# Designing a minibinder for a family 19 glycoside hydrolase

The target is a glycoside hydrolase family 19 protein from an unclassified Phenylobacterium.

Target sequence: MTTTDAASVAITAERLLFVEPRLSREAAAPHAAALEAARPLGDLTTPARVRHFIAQAAHETQGFTRLRENMRYRDPATLDKLFKKVRDLAHARQLIAAGPEAIANCVYADRYGNGGPETGDGHDFRGGGYLHITFRDNYRAVGRATGMDLEGSPQLLENPTTAAQAAARFWKWKKINAAADRDDVRAVTALINPALVGLDDRRAYLGRARLVWP

Starting binder: DEEEEKNFYFLNVQQEAKIARLMKGVEEDDEEALEELIEVMGNIPNPEYFFKQLGYSPEQVELFKRKKREYLAR

Predicted starting complex, target first:
Amino acid sequence: MTTTDAASVAITAERLLFVEPRLSREAAAPHAAALEAARPLGDLTTPARVRHFIAQAAHETQGFTRLRENMRYRDPATLDKLFKKVRDLAHARQLIAAGPEAIANCVYADRYGNGGPETGDGHDFRGGGYLHITFRDNYRAVGRATGMDLEGSPQLLENPTTAAQAAARFWKWKKINAAADRDDVRAVTALINPALVGLDDRRAYLGRARLVWP
Amino acid sequence: DEEEEKNFYFLNVQQEAKIARLMKGVEEDDEEALEELIEVMGNIPNPEYFFKQLGYSPEQVELFKRKKREYLAR
């Protein structure tokens, strides 16, 4: 019995569990529902487009475990090494003691439309949603493209429904489907993560996704 | 031709950290770091703005641009 075109591209909890086996059905269900409802907004009309979209989303959300960046650091040396905005180990200790919000406000300050640490912008506009939108200017741009006030209400990207809409519309707006149609995961990745961080992980997710969206 | 479309790309701390390692490698004459930084910066629509946003000095940016030109001429 041949499935319909709708069945061949559907994003379901079972398919997400195959892509990320450590996910529970309970955790997968809201993501599957949100991503499937948003799927048409990205012109995700073929199995190839869907599997590339899901592979990227799986990587960016650490297997659908979170929709906002985790700025929790425990080791002052690690924090100091990672960020130019962290002056020294003493500063790193102060930030860790102050917590993840203070860390975000420090390390994301004063670029891409974010104000200084005192504004709270680093925390408010940290990585969010299924494709990890970061910085005030990008929240504003995606918000304009999606018809949502993401700059005024960045916490909307903590909601799977809203985050899926934003990710699907961004995918279409950046014309990522052209690279997905060529099955070019490196090119798809470059449009989301120019530094190609985690390319091997995205390829692994894509391999699993190919088995359920062939 | 919207200005925001030109600047519309995702960055996070992992990307910034990787670029910092590559730039340090370029400063230390590491050819593999140079090759990788050339690719990464080629993925960025406005690399001059990007370097400025990350706080790289004009001297660091010019060093990369010079080494890129020399590499591509070979």

No experiment stands behind these structures or binding outcomes; all are predictions.

## The binder's central loop and its neighbours

Step 1 puts histidine in place of the binder's loop residue Asn12, leucine in place of Gln15 (helix 2) and serine in place of Asn43 (helix 3). The originals respectively touch target His132 and hydrogen-bond to the backbones of target Ala195 and Pro194. This variant is dropped: predicted binding is far worse than for the reference, the best design so far. It has no reliable pose, so the cause is unclear.

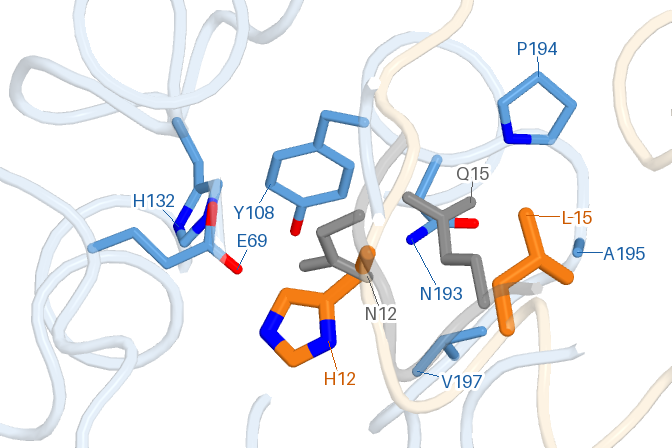
Leu15 and His12 near target His132 and Ala195, with old side chains gray, new ones orange and target residues blue. Dashes in these pictures mark polar contacts in a single prediction; the text counts only contacts that most of the models share.

Step 2 brings leucine in place of Glu4 (helix 1), isoleucine in place of Leu11 (loop), arginine in place of Gln14 (helix 2) and valine in place of Phe50 (helix 4). Glu4 pairs with target Arg140 and Arg144, Leu11 contacts Tyr112, Thr134 and Phe135, and the others graze the target. The variant seems, by prediction, to bind more strongly and becomes the reference. Leu4 meets target Ala141 and Arg144, Ile11 meets Tyr112 and Pro194, and Arg14 meets Val197. Added packing may outweigh the lost salt bridges.

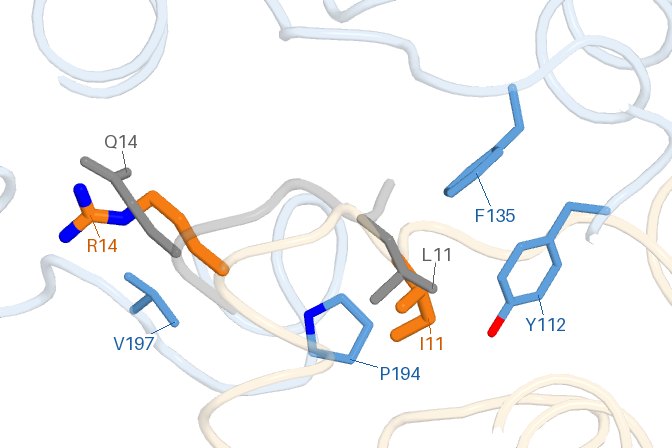
Ile11 and Arg14 with target Tyr112, Pro194 and Val197.

Step 3 tries tryptophan in place of both Phe10 (loop) and Asn43, valine in place of Gln15, and isoleucine in place of Glu16 (helix 2). Phe10 rests on target Phe170 and Ile192; Glu16 pairs with Arg111. Binding is expected to fall sharply. Trp10 leaves Phe170, and the Arg111 salt bridge and the hydrogen bonds from positions 15 and 43 disappear. New packing apparently cannot compensate.

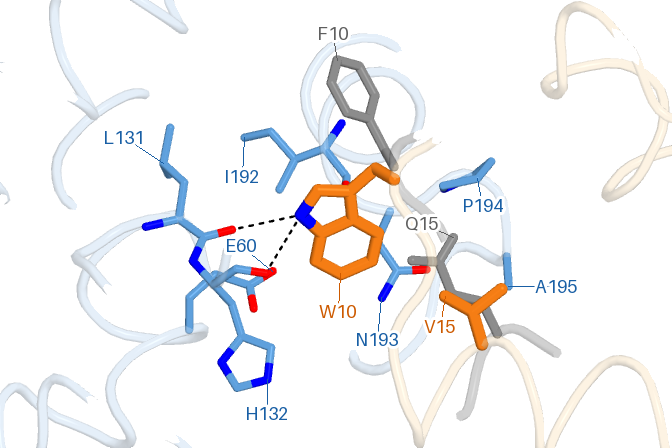
Trp10 and Val15 with target Leu131, Ile192 and Ala195.

Step 4 pairs tryptophan in place of Phe10 with glutamate in place of Asn7 (helix 1), leucine in place of Phe8 (loop) and glycine in place of Glu39 (helix 3). Asn7 grazes the target, Phe8 fills its hydrophobic patch around Phe170 and Trp173, and Glu39 pairs with Arg186. Predicted binding is greatly weakened. Trp10 touches more of the target, but Leu8 loses Trp173 and Gly39 loses the salt bridge, both plausible costs.

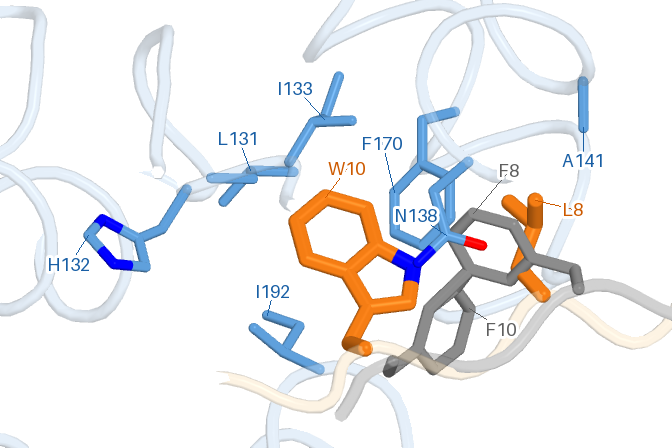
Trp10 and Leu8 with target His132, Ala141 and Phe170.

## Helices 1 and 4

Step 5 uses tryptophan in place of Leu4, leucine in place of Glu5 (helix 1), valine in place of Asn12 and lysine in place of Arg14. Glu5 brushes target Trp173; Asn12 lies against His132 and Thr134. The prediction is strongly affinity-reducing. Leu5 packs against Trp173, but Val12 makes little contact, suggesting that greasy side chains suit that polar site poorly.

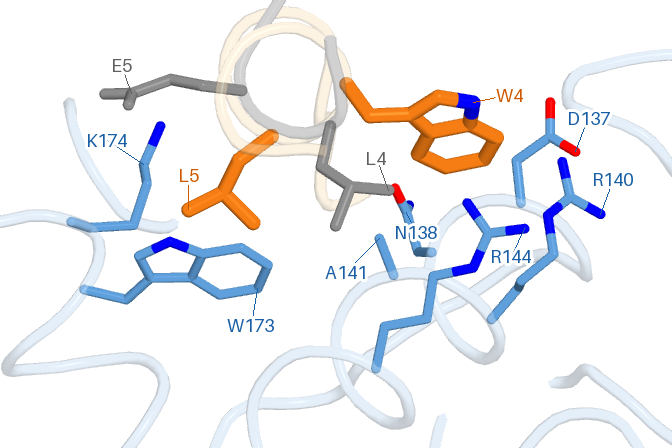
Trp4 and Leu5 with target Arg140, Ala141 and Trp173.

Step 6 introduces glutamate in place of Leu4, tryptophan in place of Phe8, and tyrosine in place of both Glu5 and Gln53 (helix 4). Gln53 touches target Arg111 and hydrogen-bonds to the Tyr112 backbone. Computed affinity trails the reference badly. No dependable pose emerges, though three bulkier rings could crowd the interface.

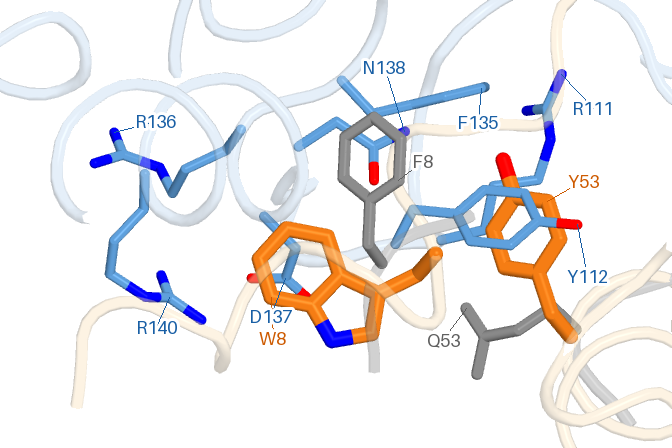
Trp8 and Tyr53, laid onto the reference pose, near target Tyr112 and Asn138.

Step 7 has methionine in place of Leu4, which touches target Ala141 and Arg144, and asparagine in place of Gln53. The prediction is no gain, no loss, and the reference stays. Met4 shifts to target Trp173, while Asn53 keeps the glutamine's contacts, suggesting that either amide serves.

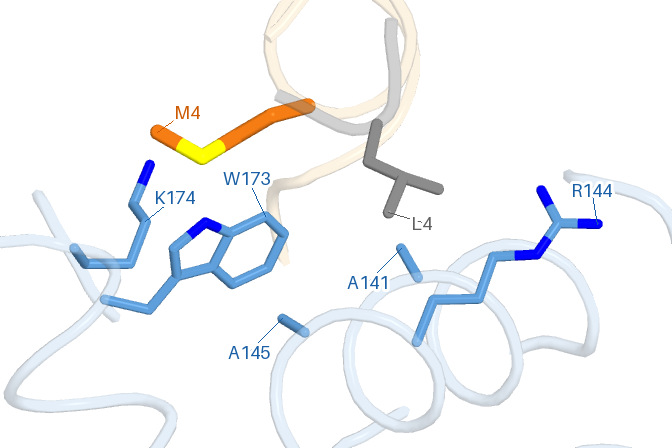
Met4 with target Ala141, Arg144 and Trp173.

## Helices 2 and 3 and their surroundings

Step 8 places glutamine in place of Asn12, beside target His132, and serine in place of Glu16, the partner of Arg111. The modelled variant seems to bind far less strongly. Gln12 hydrogen-bonds to target Glu60, but Ser16 loses contact and binder Gln15 releases the Ala195 backbone. Serine probably lacks both the reach and the charge for arginine.

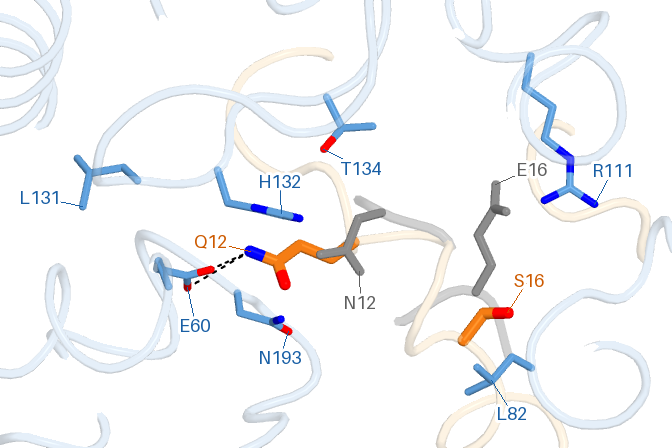
Gln12 and Ser16 with target Glu60, Arg111 and His132.

Step 9 combines histidine in place of Leu4, tryptophan in place of Glu16, alanine in place of Val40 (helix 3) and glutamine in place of Asn43. Val40 and Asn43 contact target Ala195 and Pro194, respectively. Binding is expected to fall steeply. The pose is too uncertain to explain why, although tryptophan cannot form the Arg111 salt bridge.

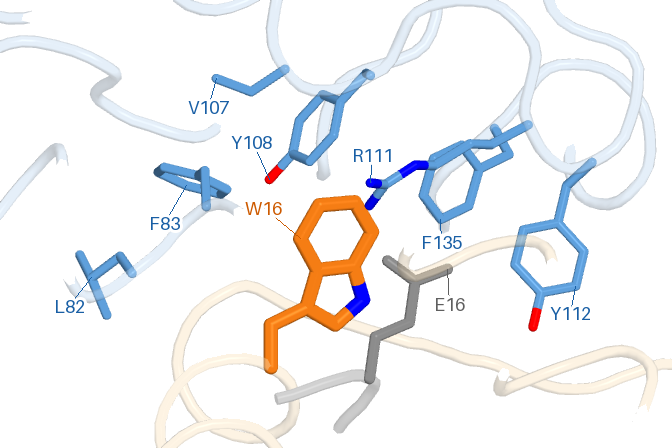
Trp16 near target Tyr108, Arg111 and Tyr112.

Step 10 sets leucine in place of both Phe8 and Lys18 (helix 2), tyrosine in place of Asn43, and phenylalanine in place of Tyr49 (helix 4). Lys18 hydrogen-bonds to the target's Ala195 backbone; Tyr49 leans on Tyr112. Predicted binding is severely weakened. Without a trustworthy pose, no mutation can be singled out.

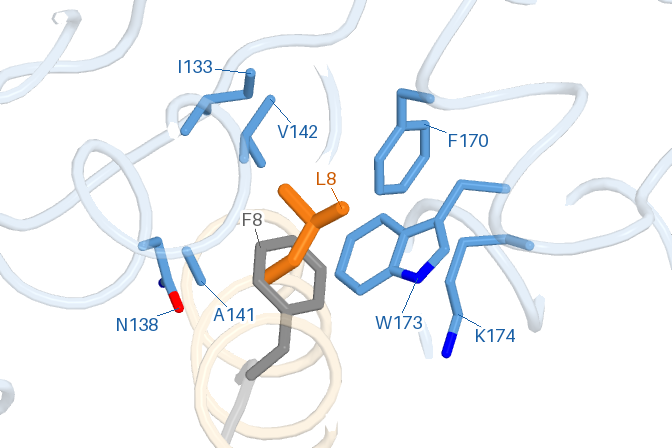
Leu8, laid onto the reference pose, near target Phe170 and Trp173.

Step 11 takes aspartate in place of Glu5, phenylalanine in place of Tyr9 (loop), alanine in place of Ile11 and glutamine in place of Glu16. Tyr9 and Ile11 both touch target Tyr112, and Tyr9's backbone bonds to Asn138. The computed classification is affinity-reducing. Asp5 pairs with target Lys174, but Ala11 leaves Pro194 and Gln16 only hydrogen-bonds to Arg111. Lost bulk or charge may be responsible.

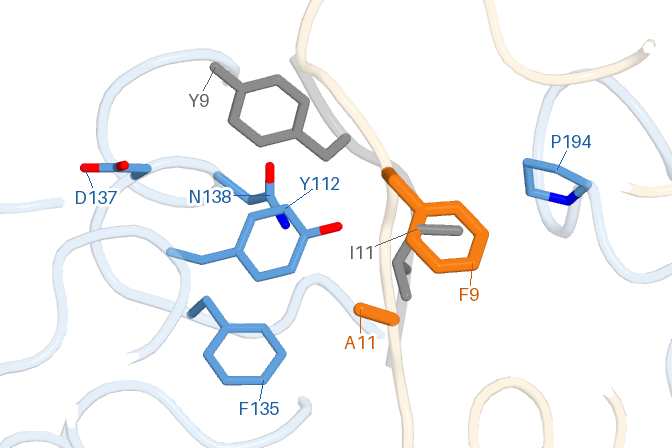
Phe9 and Ala11 with target Tyr112, Phe135 and Pro194.

Step 12 puts aspartate in place of Glu16, tryptophan in place of Glu39, glutamine in place of Ile44 (a loop residue on target Pro194) and isoleucine in place of Val50 (grazing Tyr112). Predicted affinity trails the reference by a wide margin. Asp16 retains its salt bridge, Trp39 merely packs on target Arg186 and Leu196, and binder Phe10 leaves Phe170. An acid at position 16 evidently does not suffice.

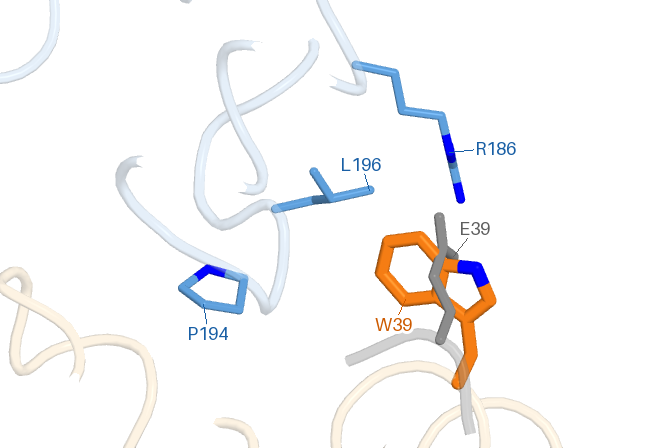
Trp39 with target Arg186 and Leu196.

Step 13 tries valine in place of Gln15 and tyrosine in place of Gln53, both hydrogen-bonded to the target backbone. The variant is dropped, with worse predicted binding. Tyr53 bonds to target Asp137, but both original bonds vanish and binder Phe8 leaves Phe170. The amides may help position the binder.

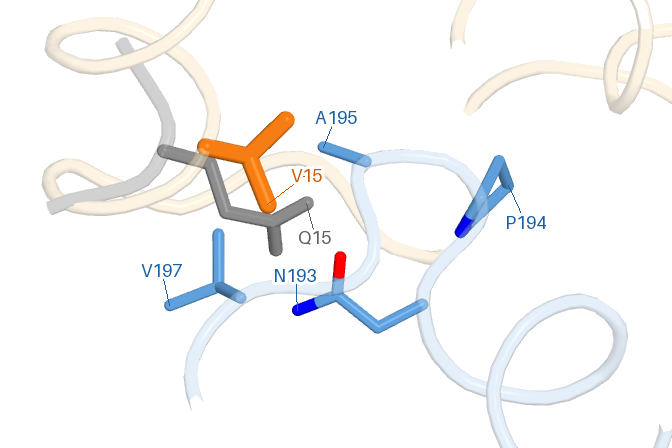
Val15 with target Asn193, Ala195 and Val197.

## The loop along target Asn138 and His132

Step 14 uses isoleucine in place of both Glu5 and Phe8, and glutamine in place of both Tyr9 and Glu16. The originals contact target Trp173, Phe170, Tyr112 and Arg111, respectively. In the model, the variant seems to bind less strongly. Ile5 packs on Trp173, but Ile8 loses Val142 and Gln16 again gives up the salt bridge, either of which could matter.

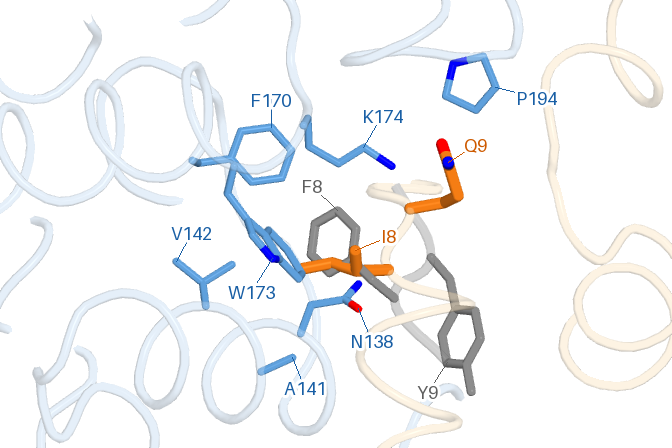
Ile8 and Gln9 with target Asn138, Phe170 and Trp173.

Step 15 brings isoleucine in place of Phe10, aspartate in place of Asn12 and methionine in place of Leu54 (helix 4). The originals touch target Phe170 and Ile192, His132 and Thr134, and Lys84, respectively. Binding is expected to rise, and this becomes the reference. Ile10 adds target His132 and Ile133, Asp12 hydrogen-bonds to His132, and Met54 only grazes Lys84. A compact hydrophobe and a short acid may seat the loop better, though neither is tested alone.

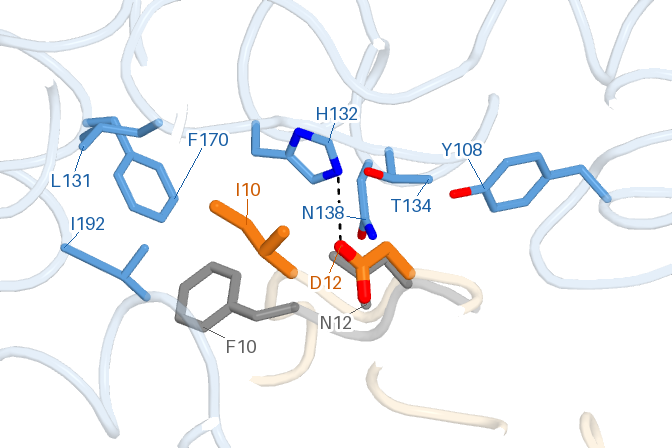
Ile10 and Asp12 with target His132, Phe170 and Ile192.

Step 16 introduces histidine in place of Phe8, methionine in place of Arg14, glycine in place of Ala17 (helix 2) and asparagine in place of Glu39. Phe8 now packs on target Asn138 and Ala141, Glu39 pairs with Arg186, and the others make slight contact. Predicted binding is weakened. His8 packs only on Trp173 and Asn39 loses the salt bridge; glycine may also loosen the helix.

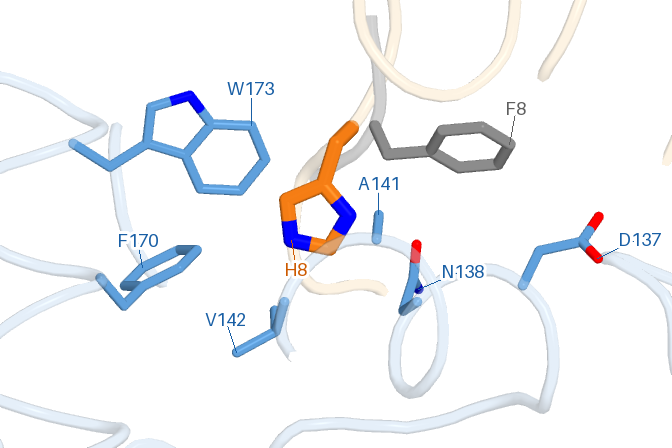
His8 with target Asn138, Ala141 and Trp173.

Step 17 has valine in place of Tyr9, whose backbone bonds to target Asn138, and isoleucine in place of Val40, which touches Ala195. The computed classification is affinity-enhancing, and both mutations are kept. Val9 retains the bond and reaches target Pro194, Ile40 stays on Ala195, and binder Ile11 moves from Pro194 to Phe135. Snugger hydrophobic packing is a plausible reason.

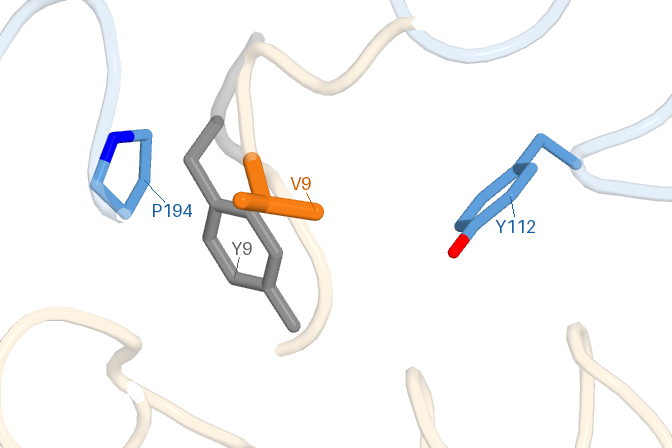
Val9 with target Tyr112 and Pro194.

## What the target asks of a binder

The best design carries the mutations of steps 2, 15 and 17. Its modelled interface is confident, and it is predicted to bind far better than the start.

Final binder: DEELEKNFVIIDVRQEAKIARLMKGVEEDDEEALEELIEIMGNIPNPEYVFKQMGYSPEQVELFKRKKREYLAR

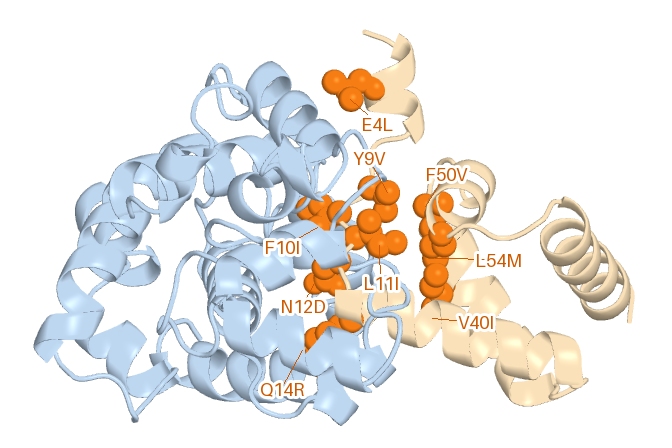
The final complex, target pale blue and binder pale orange, with mutated side chains as orange spheres.

Because mutations arrive in groups, individual preferences are inferences. The predictions favor a hydrophobic binder loop: Phe8 against target Phe170 and Trp173, followed by branched Val9, Ile10 and Ile11 against Pro194, Ile192 and Phe135, respectively. Binder Asp12 suits target His132, and Ile40 covers Ala195.

Around this core, they favor glutamates at binder positions 16 and 39, facing target Arg111 and Arg186. Binder Gln15, Lys18, Asn43 and an amide at 53 hydrogen-bond to the target backbone. Position 4 accepts leucine or methionine.

The changes to avoid, on these predictions, are replacing Phe8, enlarging position 10 to tryptophan, removing either acid, and trading those backbone hydrogen bonds for bulk.